# Side-chain replacements in an antibody Fv modelled against a lipoyl-binding domain-containing protein

The target was a lipoyl-binding domain-containing protein from Bacillota, possibly a single domain of it.

Target sequence: MEKKLLMPKLRPEMEKAVLCAWLKEVGDEIKSGEPVYEIETDKVVTQVESSYDGVLKSKLYEEGDTVDVLLPVALVEEKQEAV

Starting Fv, numbered sequentially along each chain: VH: EVQLQQSGAELVKPGASVKLSCKASGYTFTDYLMHWVKQRPGRGLEWIGRINGNGRYIKYNLKFKSKATLTVDKPSSTAYMQLSSLTSEDSAVYYCARQEGGYRASFAYWGQGTTLTVSS VL: QAVVTQESALTTSPGETVTLTCRSSTGAVTEDNYRNWVQEKPRHLFTGLIGGTSNRAPGVPARFSGSLIGNKAALTITGAQTEDEAIYFCALRFGHLYVFGGGTKLTVL

Nothing was measured experimentally, so all structures and effects on binding are model predictions.

## Variant 1: heavy-chain D31S

The replacement D31S, in CDR-H1, reduced predicted binding. Serine removed a negative charge, but neither this variant nor the starting design could be placed reliably on the target, so no contact explained the decline. The starting design remained the running best.

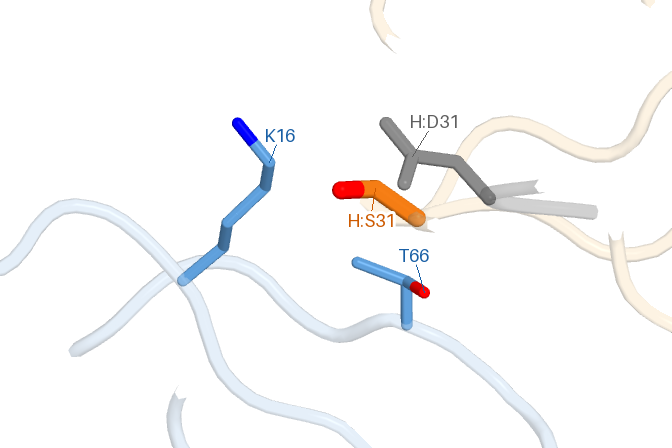
Heavy-chain D31S is shown with target Lys16 and Thr66, the old side chain in gray, the new one in orange and target residues in blue. Here and below, any dashes link polar atoms that lie close in one sampled model; the description keeps to bonds found in a majority of the models.

## Variant 2: heavy-chain Q99Y

Computed binding went down with Q99Y, in CDR-H3. Exchanging an amide for a bulky aromatic ring left the binding mode as uncertain as before, and the replacement was dropped.

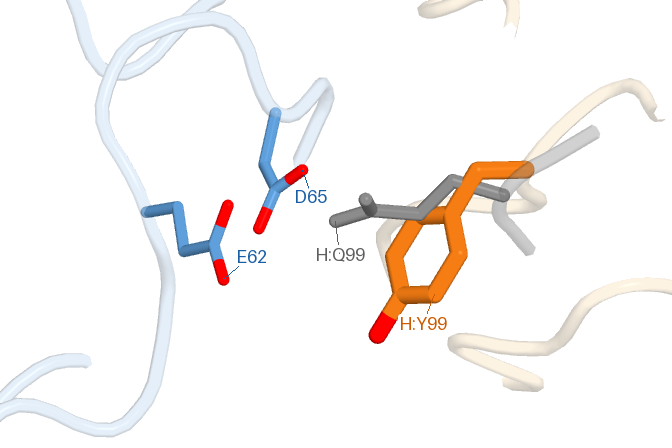
Heavy-chain Q99Y is shown with target Glu62 and Asp65.

## Variant 3: heavy-chain D31E

D31E improved predicted binding and became the running best. The complex now had a defined arrangement, in which heavy-chain Glu31 formed a salt bridge with target Lys16 and a backbone hydrogen bond to target Thr66. Glutamate carries the same charge as aspartate but is one methylene longer, which probably brought the lysine within reach.

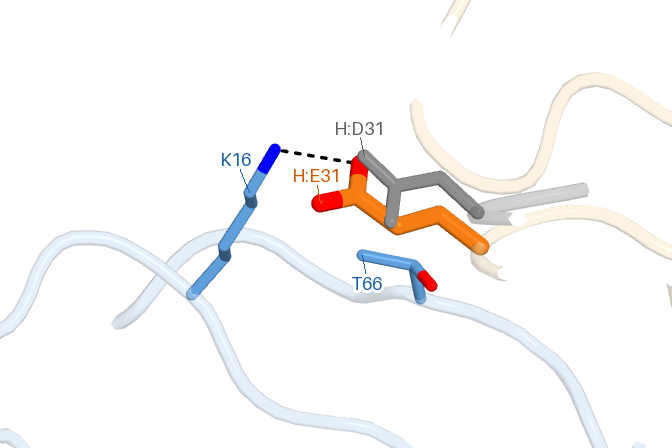
Heavy-chain D31E is shown with target Lys16 and Thr66.

## Variant 4: heavy-chain E31T and light-chain Y98G

Together, E31T and Y98G reduced predicted binding and were discarded. Threonine lacked the charge that had paired with target Lys16, while glycine in CDR-L3 removed the tyrosine that had hydrogen-bonded to target Glu62. The modelled placement became unreliable, and either loss could have been responsible.

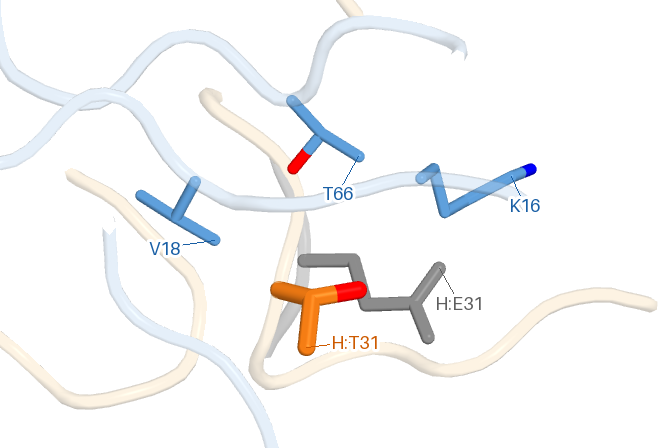
Heavy-chain E31T is shown with target Lys16, Val18 and Thr66.

## Variant 5: heavy-chain Q99R

With Q99R, computed binding went up, giving a new running best. The contacts did not explain this: heavy-chain Gln99 had hydrogen-bonded to target Glu62 and Asp65, whereas Arg99 had no consistent partner, and heavy-chain Glu31 lost its backbone bond to target Thr66. General attraction between arginine and this acidic surface may have contributed.

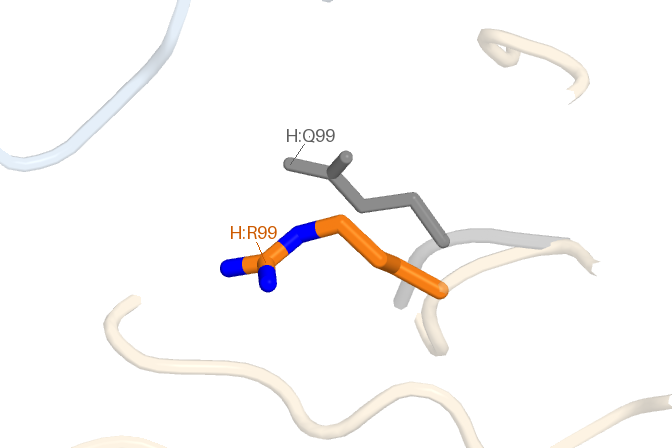
Heavy-chain Q99R is shown with the old binder laid onto the new pose and no target residue near enough to draw.

## Variant 6: heavy-chain N52D

N52D, in CDR-H2, sharply reduced predicted binding. Heavy-chain Asn52 had only grazed target Gly64, yet the aspartate variant had no dependable docking arrangement. A negative charge was plausibly unwelcome near the acidic target residues flanking that glycine, and aspartate also lacks the amide's hydrogen-bond donor. Asparagine was retained.

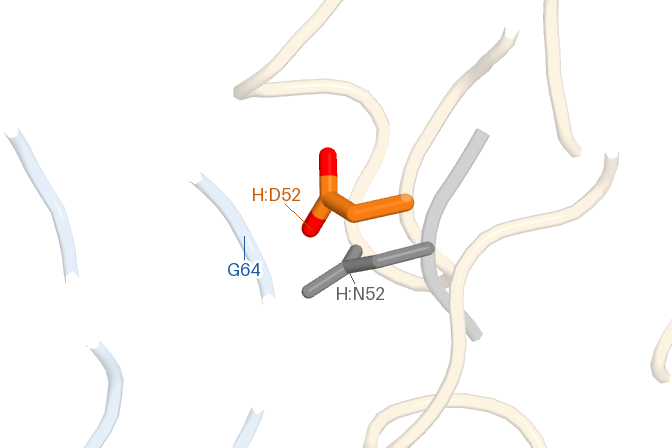
Heavy-chain N52D is shown with target Gly64.

## Variant 7: heavy-chain L33F

Computed binding went down steeply after L33F, in CDR-H1. Heavy-chain Leu33 had rested against target Glu62 and Gly64, and with phenylalanine the complex was no longer well defined. The larger, rigid ring may have fitted poorly with the surrounding loops as they then stood. The running best was unchanged.

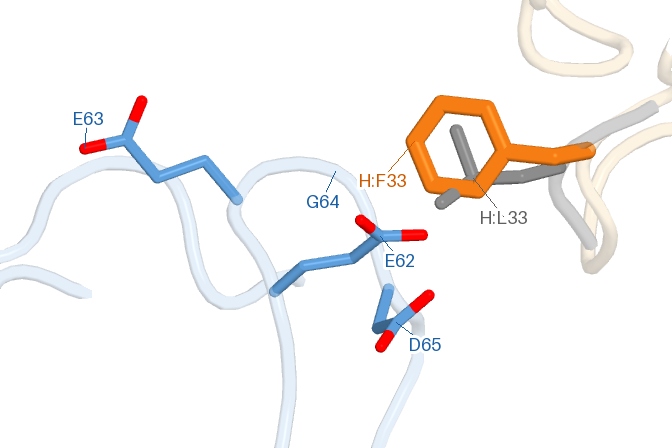
Heavy-chain L33F is shown with target Glu62, Glu63, Gly64 and Asp65.

## Variant 8: heavy-chain E31S

E31S caused a large reduction in predicted binding and was not kept. Heavy-chain Glu31 had lain against target Lys16 and Thr66 while pairing with the lysine's charge. Serine, short and neutral, gave no reliable placement, suggesting that this position needed both reach and negative charge.

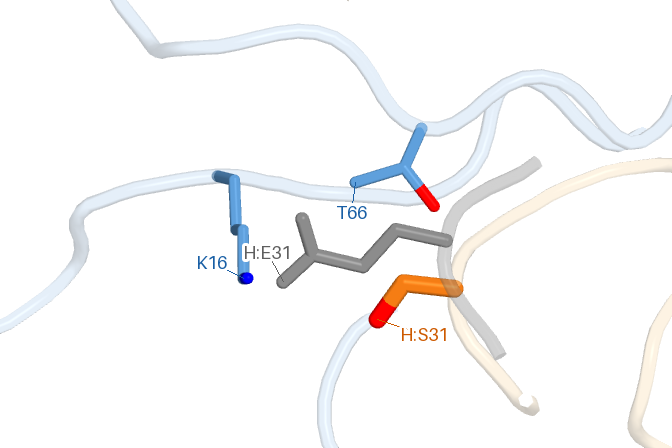
Heavy-chain E31S is shown with target Lys16 and Thr66.

## Variant 9: heavy-chain Y103N

Predicted binding was improved by Y103N, in CDR-H3, which joined the running best. Heavy-chain Tyr103 had packed against target Leu60 and Tyr61, with a backbone hydrogen bond to the latter. Asn103 kept the packing, hydrogen-bonded to the backbone of target Lys59 and Tyr61, and paired backbone to backbone with Leu60. A compact amide, able to both donate and accept, apparently suited this exposed main chain.

Elsewhere, heavy-chain Arg104 gained a hydrogen bond to target Ser58, while light-chain Tyr98 lost its bond and packing with target Glu62.

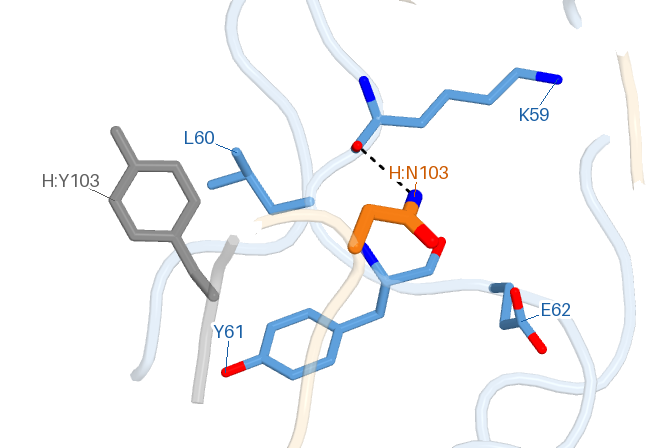
Heavy-chain Y103N is shown with target Lys59, Leu60, Tyr61 and Glu62, the old binder laid onto the new pose.

## Variant 10: heavy-chain E31Y and N103H

Combining E31Y with N103H greatly reduced predicted binding, and neither was kept. Tyrosine could not supply the salt bridge to target Lys16, and histidine's ring may have matched the backbone around target Leu60 less well than the amide. With the variant's placement uncertain, the effects could not be separated.

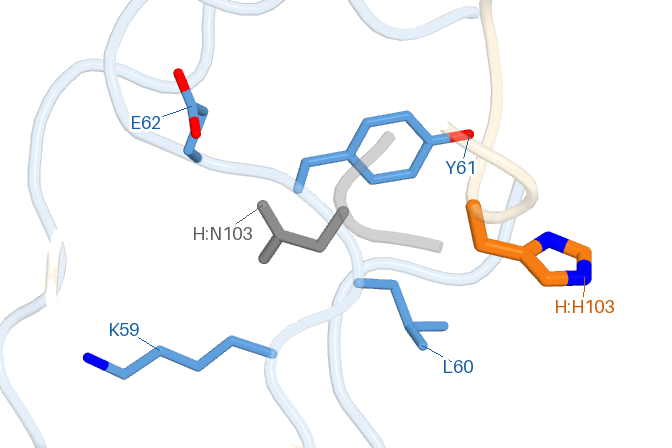
Heavy-chain N103H is shown with target Lys59, Leu60, Tyr61 and Glu62, the variant laid onto the earlier design's pose.

## Variant 11: heavy-chain Y57T and light-chain R93F

Computed binding went far down with Y57T and R93F, which were rejected. In CDR-H2, Tyr57 had covered target Val18, Cys20, Glu63 and Gly64 and hydrogen-bonded to target Glu40. In CDR-L3, Arg93 had formed a salt bridge with target Glu62. The variant thus gave up a broad ring and a complementary charge at once, and no convincing complex emerged.

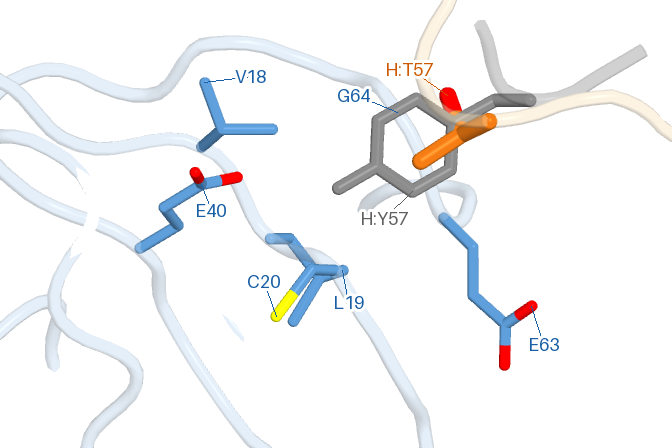
Heavy-chain Y57T is shown with target Val18, Leu19, Cys20, Glu40, Glu63 and Gly64.

## Variant 12: heavy-chain E31H

Predicted binding was much reduced by E31H, so glutamate stayed. Heavy-chain His31 still lay against target Lys16 and Thr66, and even added a hydrogen bond between its backbone and that of Thr66, but the salt bridge was gone. Charge pairing therefore seemed to matter more here than packing.

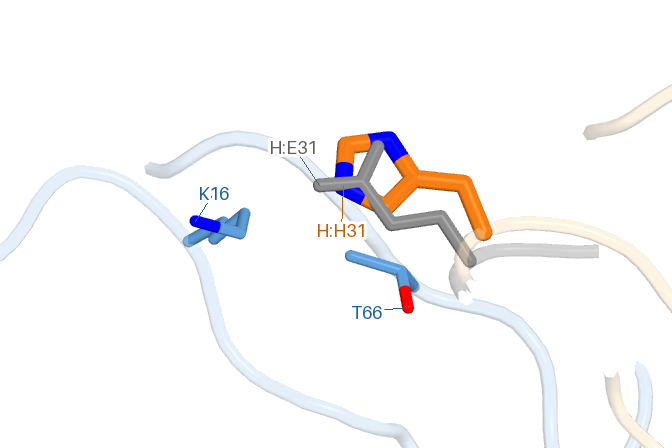
Heavy-chain E31H is shown with target Lys16 and Thr66.

## Variant 13: heavy-chain E31Y and N103V

The pair E31Y and N103V reduced predicted binding severely and was set aside. The charge facing target Lys16 was again removed, and valine's side chain could not hydrogen-bond to the backbone of target Lys59 or Tyr61. The binding mode was unresolved. Because E31Y was also present in variant 10, neither variant isolated the cost at position 103.

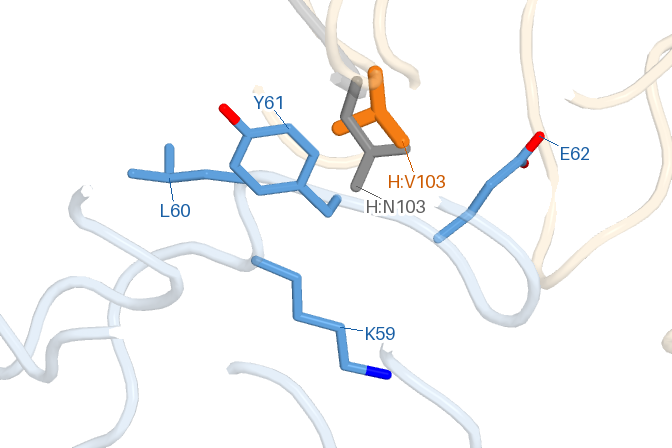
Heavy-chain N103V is shown with target Lys59, Leu60, Tyr61 and Glu62.

## Variant 14: heavy-chain Y57F and S106P

Computed binding went up with Y57F and S106P, and both entered the running best. Heavy-chain Phe57 still covered target Val18, Cys20, Glu63 and Gly64, so the tyrosine's lost bond to target Glu40 appeared dispensable. Position 106 made no lasting target contact as either residue, although proline may have stiffened CDR-H3.

Heavy-chain Glu31 also gained a backbone-to-backbone bond with target Thr66, and heavy-chain Arg99 a salt bridge with target Asp65. Neither replacement could be credited alone.

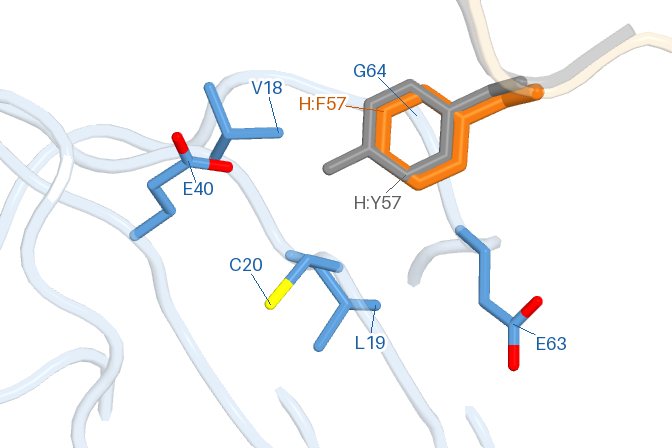
Heavy-chain Y57F is shown with target Val18, Leu19, Cys20, Glu40, Glu63 and Gly64.

## Variant 15: heavy-chain N103D and light-chain Y98S

N103D with Y98S reduced predicted binding, leaving the running best in place. Heavy-chain Asp103 kept its packing and backbone pairing with target Leu60, but lost the bonds to target Lys59 and Tyr61 and brought negative charge near target Glu62 and Asp65. Heavy-chain Arg99 also lost its salt bridges to those acids. Light-chain Tyr98 had only brushed Glu62, and Ser98 had no regular contact, so the aspartate was the likelier cause, though it was not tested alone.

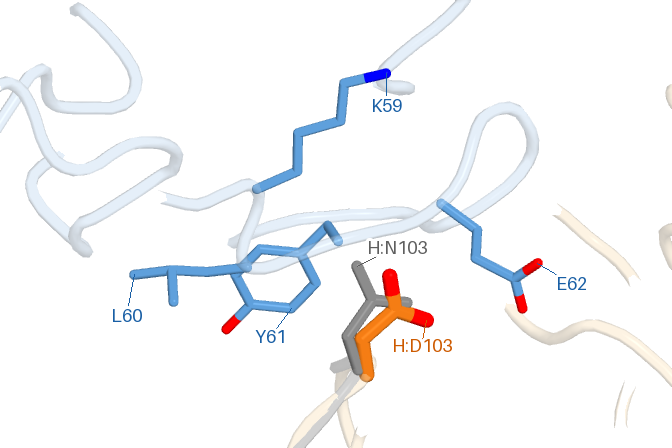
Heavy-chain N103D is shown with target Lys59, Leu60, Tyr61 and Glu62.

## Variant 16: heavy-chain F57L and light-chain Y98W

A large reduction in predicted binding followed F57L and Y98W, and both were dropped. Leucine offered less flat surface for the patch around target Val18 and Cys20, while tryptophan added bulk where tyrosine had scarcely reached target Glu62. Either might explain why the model no longer settled on a complex.

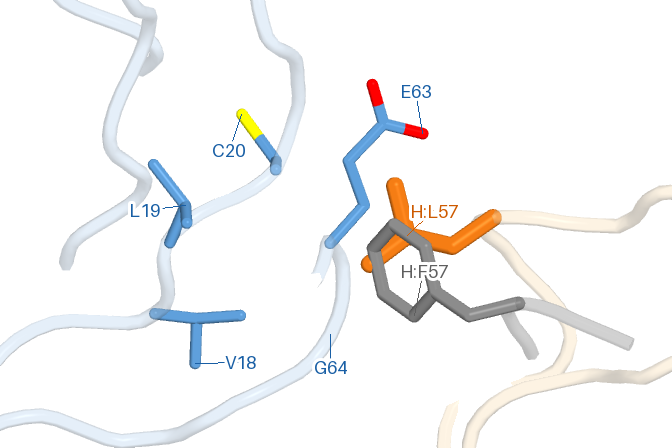
Heavy-chain F57L is shown with target Val18, Leu19, Cys20, Glu63 and Gly64.

## Variant 17: heavy-chain L33F and G101K

L33F together with G101K improved predicted binding, and both were kept. Heavy-chain Phe33 extended the leucine's packing against target Glu62 and Gly64 to Asp65. In CDR-H3, Gly101 had only skimmed target Tyr61, whereas Lys101 lay against target Thr66 and hydrogen-bonded to its backbone. Meanwhile, heavy-chain Glu31 lost its backbone bond to Thr66, Arg99 its salt bridge to Asp65, and Arg104 its packing against target Leu60.

L33F alone had been strongly unfavorable in variant 7. Lys101 or the intervening replacements may have let the ring fit, or the lysine may have outweighed its cost.

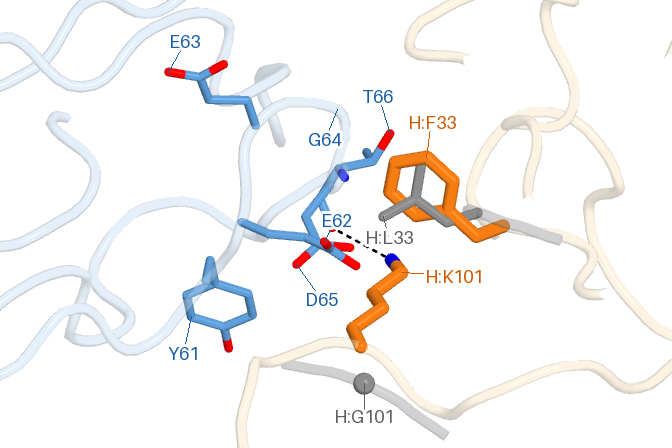
Heavy-chain L33F and G101K are shown with target Tyr61, Glu62, Glu63, Gly64, Asp65 and Thr66.

## The final design and what the predictions favored

Variant 17 was the overall best, with a confidently modelled interface and far better predicted binding than the start. It carried heavy-chain D31E, L33F, Y57F, Q99R, G101K, Y103N and S106P, with the light chain unchanged.

Final sequence: VH: EVQLQQSGAELVKPGASVKLSCKASGYTFTEYFMHWVKQRPGRGLEWIGRINGNGRFIKYNLKFKSKATLTVDKPSSTAYMQLSSLTSEDSAVYYCARREKGNRAPFAYWGQGTTLTVSS VL: QAVVTQESALTTSPGETVTLTCRSSTGAVTEDNYRNWVQEKPRHLFTGLIGGTSNRAPGVPARFSGSLIGNKAALTITGAQTEDEAIYFCALRFGHLYVFGGGTKLTVL

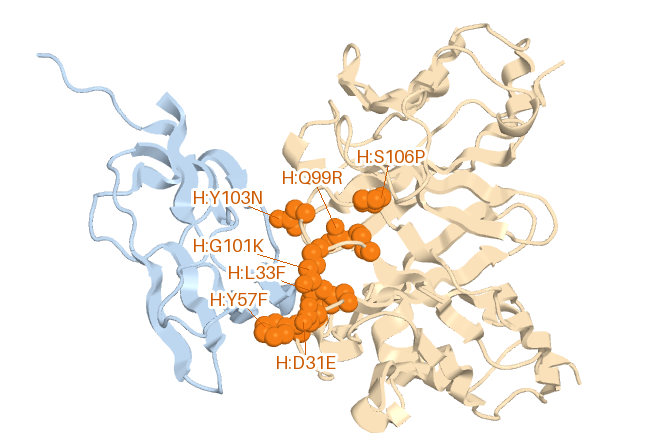
The whole final complex is shown with the target in pale blue, the binder in pale orange and side chains differing from the start as orange spheres.

The predictions favored positive charge facing the target's acids. Heavy-chain Arg50 and Arg99 and light-chain Arg93 converged on target Glu62, and heavy-chain Arg56 paired with target Glu40, although only Arg99 was tested on its own. Opposite target Lys16, the preference reversed: heavy-chain position 31 called for the length and negative charge of glutamate.

Exposed target backbone suited hydrogen-bond donors, with heavy-chain Asn52 at Gly64, Lys101 at Thr66, and Asn103 along Lys59 to Tyr61. The patch around target Val18 and Cys20 appeared to suit an aromatic ring at heavy-chain position 57, with no need for a hydroxyl, while phenylalanine at position 33 was accepted only alongside other changes.

The predictions argued against losing Glu31, placing aspartate at heavy-chain position 52 and, less certainly because those replacements came in pairs, placing aspartate at position 103 or shrinking the ring at position 57.